Substitutions in a minibinder against a J domain-containing protein

The target, a J domain-containing protein from Gammaproteobacteria: MEKFSWLLMDSDKLEESFQELRILVPKELGLEGLLTIDRKEDLLKVIDSYRKSVEFYSKDKYFISEKRKLAFLLKKHEKGVFDKELGITKKHYIDKVAAKEWKAKLAKEFHPDKNQGDTSLDYDEITSYINKIYNRMVGKA

The starting binder, 64 residues long: SEDEEAEKEEKELMKEVDDFLGPKMKELYLKVADINFKLAKNLTPKVQVEILKRVFDFYKERFG

Backbone model:
């Protein structure tokens, strides 16, 4: 049985497998000996809670965190698409001070010094998108 | 004390959680942890931190 297979079992299968799963689920979670699952309701509550996390991740794969949402939107920004979501207004296109403040805020968020332990994002690439958007704001293309 | 050490470990863990999870996913993470707390055989501060670590391990393994 593949690890976490109980995330995909329907209610009938969960009920049939209760005696096996009440032991297997805590074991696979690294909680063996710490949890007591005596009732089918207990098992279902545990499983459902982890399912909700998986369901949320599946719907919003790139958006586990606000930082990853911002990284995705920065990458996909073209011709003002996602301006609102990136905190960009018409002022940023006409006021160079505002544009510079926006750039500084985003660059600080994605600066390598603040993200040294995170290899899941390409911070050099993200920084290049921030600069590209800033250049559009101030007319450098 | 063991309780003070567990509290320190929890604070350090929450820094890692905040770095990895956004607000909505952290809310779900904490709800998952609470359900596991209610099923713990003996919920001491040390066990509470262990549960938090193991739930976070699931998130890192599954979503990392």
């Amino acid at each position: 049985m593949e690890k976490f297979s109980w995330l995909l079992m329907d209610s009938d299968k969960l009920e049939e497998s209760f005696q096996e799963l009440r032991i297997l689920v805590p074991k696979e979670l690294g909680l063996e000996g710490l949890l007591t699952i005596d009732r089918k309701e207990d098992l279902l509550k545990v499983i459902d809670s982890y399912r909700k996390s998986v369901e949320f991740y599946s719907k919003d794969k790139y958006f586990i965190s606000e930082k990853r949402k911002l990284a995705f939107l920065l990458k996909k920004h073209e011709k003002g698409v996602f301006d609102k979501e990136l905190g960009i207004t018409k002022k940023h296109y006409i006021d160079k001070v505002a544009a510079k403040e926006w750039k500084a805020k985003l660059a600080k968020e994605f600066h390598p010094d603040k993200n040294q332990g995170d290899t899941s994002l390409d911070y050099d690439e993200i920084t290049s998108y921030i600069n590209k958007i800033y250049n559009r704001m101030v007319g450098k293309a | 004390s063991e309780d003070e050490e567990a509290e320190k470990e929890e604070k350090e863990l929450m820094k890692e959680v905040d770095d990895f999870l956004g607000p909505k996913m952290k809310e779900l993470y904490l709800k998952v942890a609470d359900i596991n707390f209610k099923l713990a055989k003996n919920l001491t501060p040390k066990v509470q931190v262990e549960i938090l670590k193991r739930v976070f391990d699931f998130y890192k393994e599954r979503f990392g």

The site includes a target helix running through D42 to Y57, a loop from G30 to T36, and nearby K3, F4, L7 and L29. The binder meets it mainly with helices 2 and 3. All structures and outcomes here are computed, and none comes from an experiment. Each candidate is built from, and compared with, the template, meaning the best design so far.

What follows from L to F at position 21 and R to Y at position 54? Binder L21 grazes target I64 and S65, while R54 lies against target G30 and L31 and hydrogen-bonds to the G30 backbone.

Result: Computed binding goes down sharply. No reliable bound arrangement emerges, so contacts cannot show which substitution is responsible.

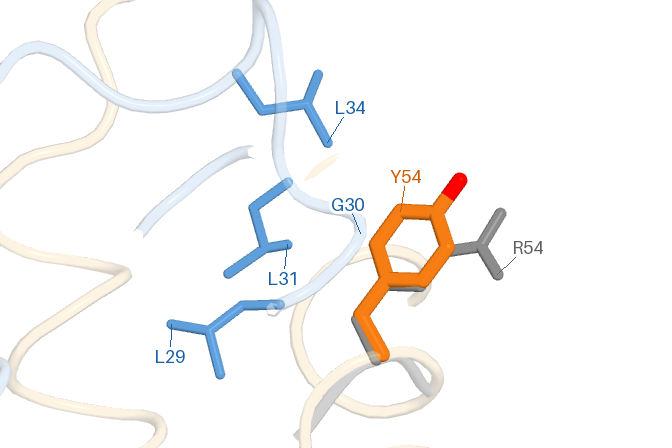
R to Y at position 54, overlaid on the template's pose, with the old side chain gray, the new one orange and target L29, G30, L31 and L34 blue. In every panel, a dashed line is a polar contact in that particular model; the discussion ignores those that don't recur across predictions.

How does the binder fare with L to T at position 39 and R to D at position 54? Binder L39 touches target D42 and shares a backbone hydrogen bond with target T36, and R54 meets target G30 and L31.

Result: The pair is predicted to be strongly deleterious, and the binder cannot be placed with confidence. Disturbing two attachments to the target loop may be the cause.

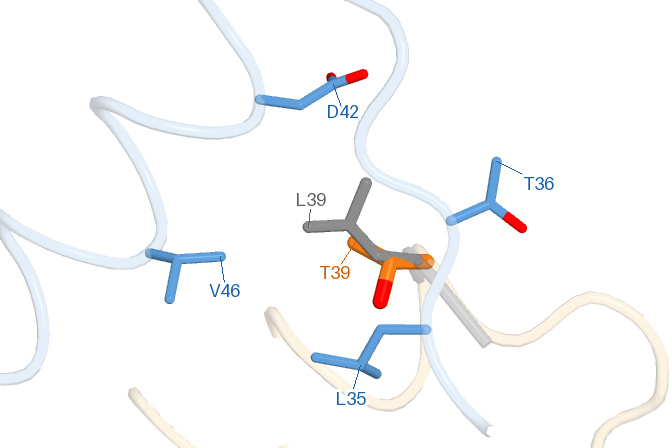
L to T at position 39, overlaid on the template's pose, near target L35, T36, D42 and V46.

What do V to T at position 32 and I to V at position 35 do? On binder helix 2, V32 rests against target S49 and Y50, and I35 against target K45 and V46.

Result: Computed binding goes up, and this candidate becomes the template. Both positions keep their partners, and T32 adds a hydrogen bond to the backbone of target S49. Threonine supplies a hydroxyl in a valine-like shape, which plausibly helps, though the smaller V35 may also contribute.

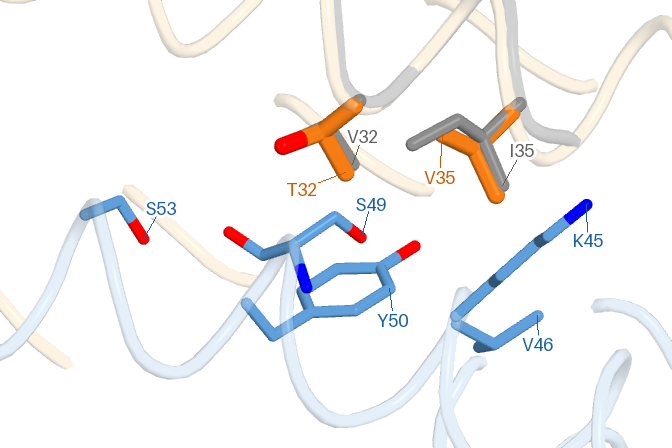
V to T at position 32 and I to V at position 35, with target K45, V46, S49 and Y50.

What about E to N at position 10, K to Q at position 31 and R to K at position 54? Binder E10 and K31 have no lasting target contact, whereas R54 sits on target G30 and L31.

Result: The combination is predicted to be beneficial and becomes the template. K54 keeps the packing without the hydrogen bond. Binder F20 and F63 gain contact with target I64, while R62 leaves target F4. A subtle resettling could explain the gain, but no single substitution can be credited.

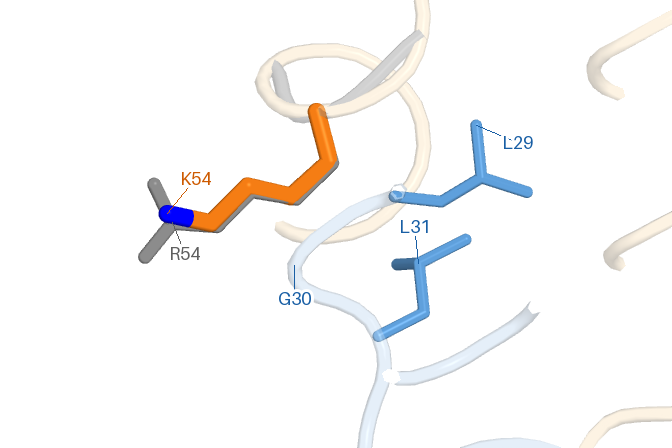
R to K at position 54, with the earlier binder laid onto the new pose, beside target L29, G30 and L31.

What is the effect of F to I at position 58? On binder helix 3, F58 nestles among target F4, L7, L29 and Y50.

Result: Predicted binding falls steeply, leaving no dependable pose. The aromatic ring probably fills this hydrophobic pocket in a way that a smaller, branched side chain cannot.

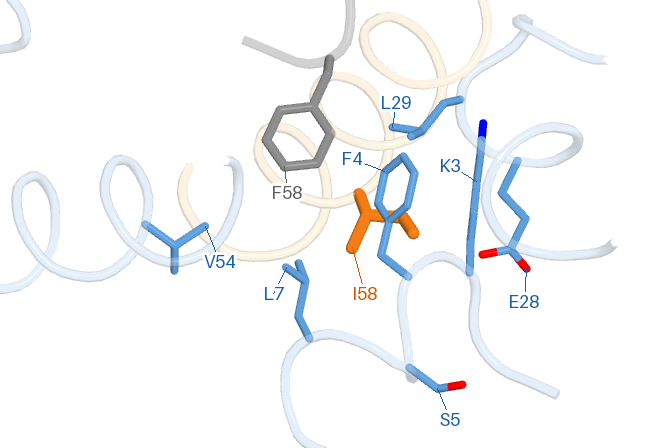
F to I at position 58, overlaid on the template's pose, among target F4, L7, L29 and V54.

How do F to Y at position 20 and A to I at position 40 turn out? F20, on binder helix 1, contacts target I64 and R68. A40, in a binder loop, brushes target L34 and L35.

Result: Computed binding goes down. Y20 keeps the same partners and I40 packs against both leucines, but binder L39 and K41 lose their backbone hydrogen bonds to target T36 and L34. Added bulk may push the loops out of alignment, although the tyrosine's role is unresolved.

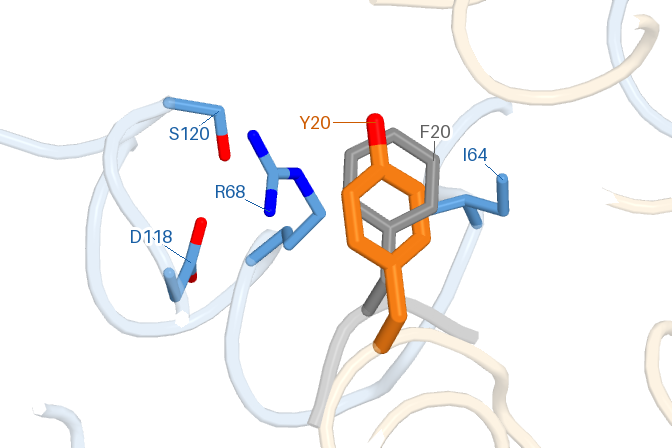
F to Y at position 20, near target I64 and R68.

What comes of K to R at position 15, E to A at position 16 and F to Q at position 63? Binder K15 has no regular partner, E16 skims target G117, and F63 covers target S53, V54, Y57 and I64.

Result: This candidate is predicted to be highly deleterious, and its placement is uncertain. Losing the broad F63 contact is the likeliest cause, though it is not tested alone.

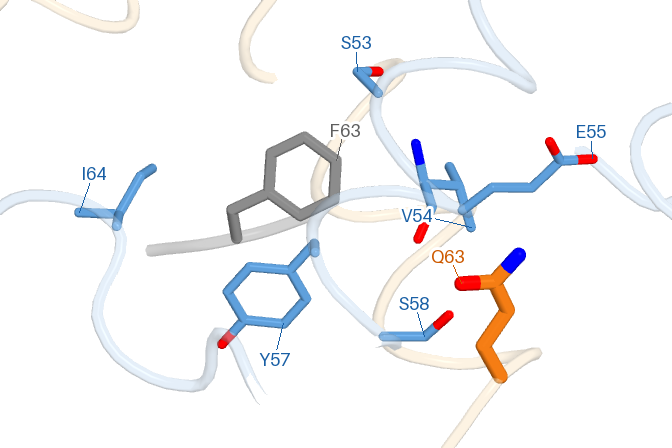
F to Q at position 63, overlaid on the template's pose, with target S53, V54, Y57 and I64.

What happens with V to Y at position 35? In the template, binder V35 touches target K45, V46 and S49.

Result: Computed binding goes far down. Y35 retains only S49 of those partners, and a new contact between binder K41 and target T36 does not compensate. The ring seems too large for this spot between the helices.

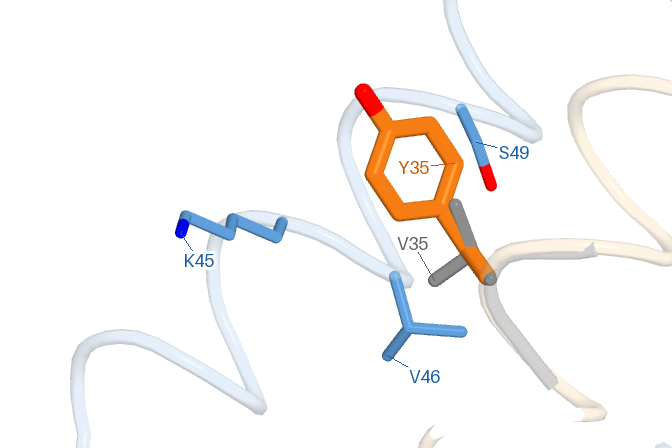
V to Y at position 35, facing target K45, V46 and S49.

How do M to W at position 25 and Y to L at position 59 compare with the template? Binder M25 leans on target F56, and Y59 on target S53.

Result: Together they are predicted to be strongly deleterious. W25 reaches target F56, Y57 and I64, and L59 moves to target Y57. However, binder F63 loses target S53 and V54, and E61 loses its packing on target F4. The new contacts apparently come at the expense of helix 3's fit.

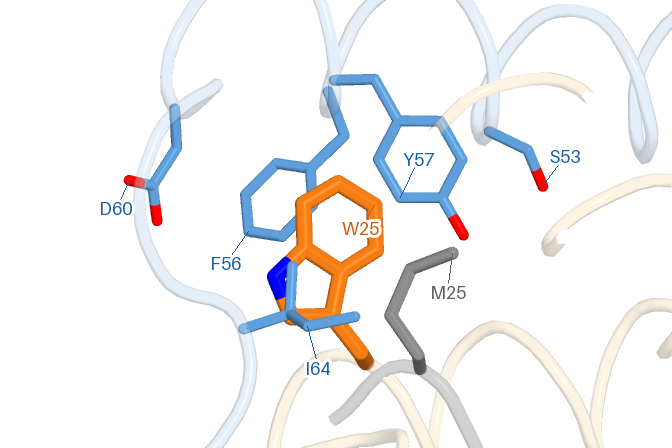
M to W at position 25, with target S53, F56, Y57 and I64.

What follows from F to W at position 20 and K to W at position 24? Binder F20 meets target I64 and R68, while K24 lies along target F56.

Result: There is a large drop in computed binding. The binder shifts, neither tryptophan holds a stable contact, and binder E50 loses target L34. The original arrangement may lack room for one or both rings.

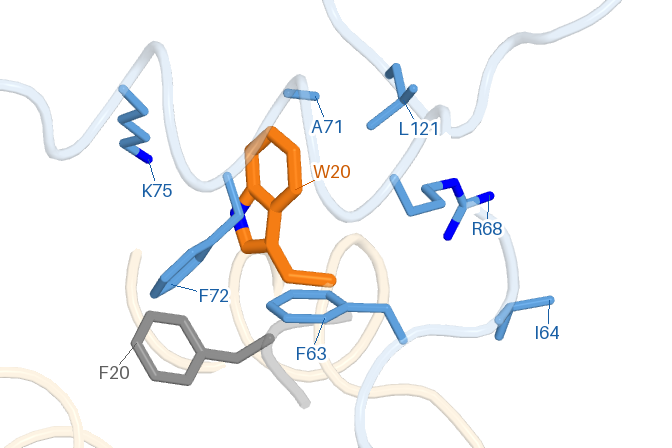
F to W at position 20, with target F63, I64, R68 and F72.

What does A to L at position 40 do by itself? Binder A40 only just reaches target L34 and L35.

Result: The substitution is predicted to be severely deleterious, with no trustworthy pose. Since nothing else changes, this suggests that the loop position is suited to a small residue.

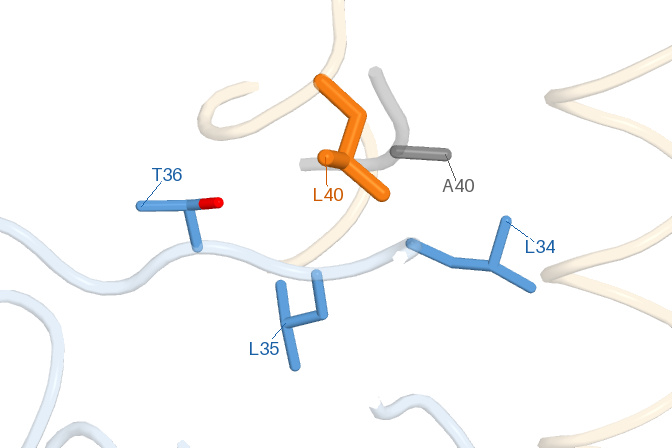
A to L at position 40, beside target L34, L35 and T36.

What about E to A at position 16, A to V at position 40 and F to S at position 63? Binder E16 grazes target G117, A40 grazes target L34 and L35, and F63 spans target S53, V54, Y57 and I64.

Result: Computed binding goes down. A16 makes no lasting contact, V40 remains marginal, and S63 keeps only target Y57. Binder K41 loses its backbone hydrogen bond to target L34. Both the loop disturbance and the missing ring may matter, perhaps cushioned by new contacts from binder M25 and R62 to target Y57.

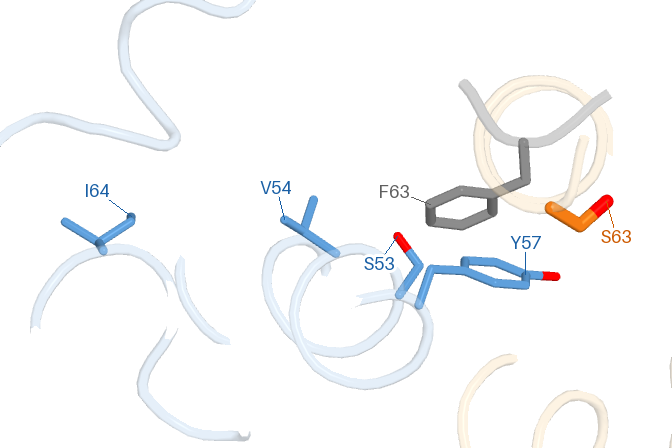
F to S at position 63, with target S53, V54, Y57 and I64.

How does a candidate with K to R at position 24 and F to E at position 63 fare? Binder K24 touches target F56, and F63 occupies the patch around target V54 and Y57.

Result: Predicted binding declines greatly. The binder moves, R24 meets target Y57, and E63 finds no steady partner. A carboxylate is probably a poor match for this largely nonpolar patch, though the arginine may share responsibility.

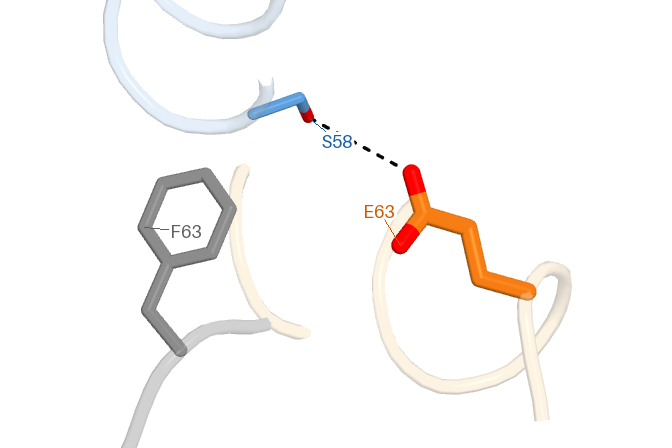
F to E at position 63, with the earlier binder laid onto the new pose, near target S58.

What do V to F at position 35, A to M at position 40 and K to W at position 54 do? Binder V35 contacts target K45, V46 and S49, A40 brushes target L34 and L35, and K54 rests on target G30 and L31.

Result: The set is predicted to be strongly deleterious and yields no convincing complex. All three side chains grow, so crowding is plausible, in keeping with the single substitutions at positions 35 and 40.

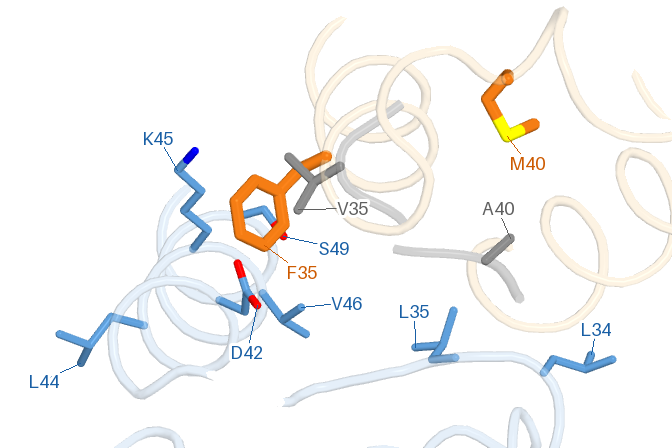
V to F at position 35 and A to M at position 40, overlaid on the template's pose, with target L34, L35, K45 and V46.

What is the effect of F to V at position 58? The binder's ring there contacts target F4, L7, L29 and Y50.

Result: Computed binding goes down. V58 keeps these partners except L7, and binder N36 loses its hydrogen bond to target Y50. An underfilled pocket is again likely, but the contacts do not explain why valine costs less than isoleucine.

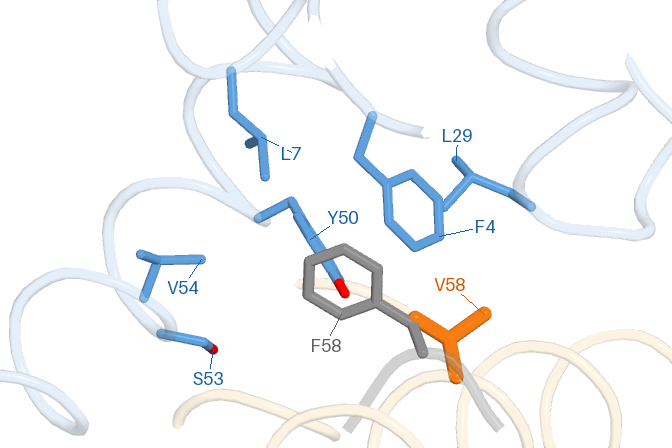
F to V at position 58, among target F4, L7, L29 and Y50.

What happens with N to L at position 36? On binder helix 2, N36 touches target L35 and hydrogen-bonds to target Y50.

Result: The substitution is predicted to be beneficial and enters the template. L36 gives up the hydrogen bond but packs against target L31, L35, V46 and Y50. In such hydrophobic surroundings, a well-fitting leucine appears to be worth more than the polar interaction it replaces.

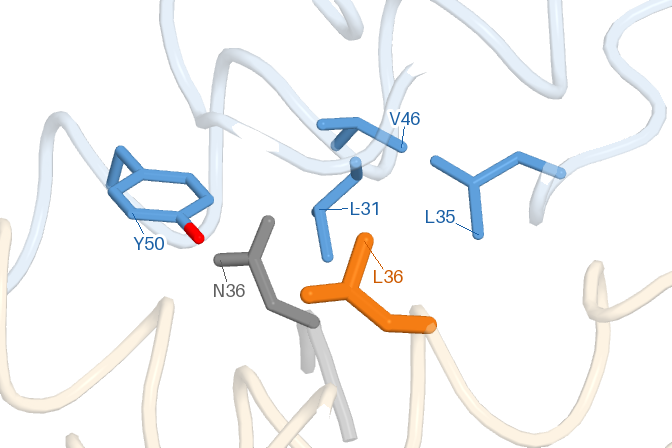
N to L at position 36, with target L31, L35, V46 and Y50.

What comes of M to V at position 25 and L to V at position 36? Binder M25 meets target F56, and L36 meets target L31, L35, V46 and Y50.

Result: Computed binding goes down sharply. V25 still touches target F56, but V36 no longer reaches target V46 or Y50, and binder K41 loses its packing on the target loop. Shorter reach at position 36 is a likely cause, although position 25 may contribute.

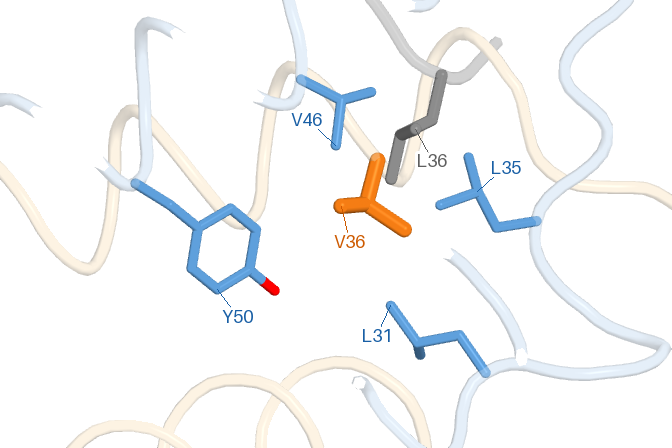
L to V at position 36, with target L31, L35, V46 and Y50.

The best design carries E to N at position 10, K to Q at position 31, V to T at position 32, I to V at position 35, N to L at position 36 and R to K at position 54. It is predicted to bind far better than the start, with a confidently modelled interface.

Its sequence: SEDEEAEKENKELMKEVDDFLGPKMKELYLQTADVLFKLAKNLTPKVQVEILKKVFDFYKERFG

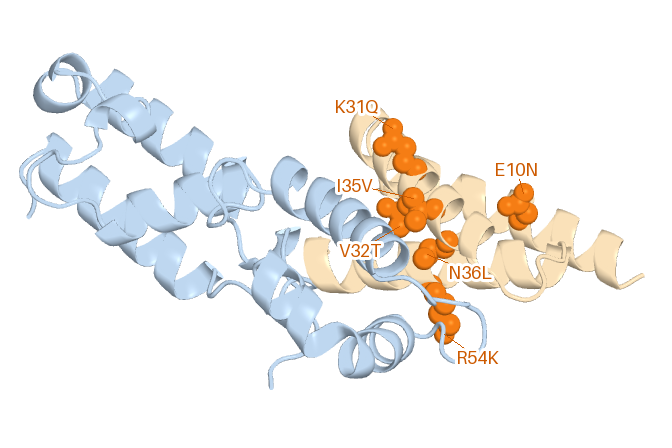
The final complex, with the target pale blue, the binder pale orange and side chains that differ from the start as orange spheres.

Against this target, the predictions favor hydrophobic anchors of matching size: leucine at binder position 36 between target L31, L35, V46 and Y50, and phenylalanine at 58 against target F4, L7 and Y50. From combined substitutions, they also favor phenylalanine at 63 over target V54 and Y57, threonine at 32 hydrogen-bonding to target S49, compact valine at 35, and lysine at 54 along the target loop. Binder K24, M25 and L28 cover target F56, while alanine at 40 appears to preserve the neighboring backbone hydrogen bonds. The predictions disfavor aromatic rings at binder position 35, larger residues at 40, smaller branched replacements for L36 or F58, and polar residues at 63.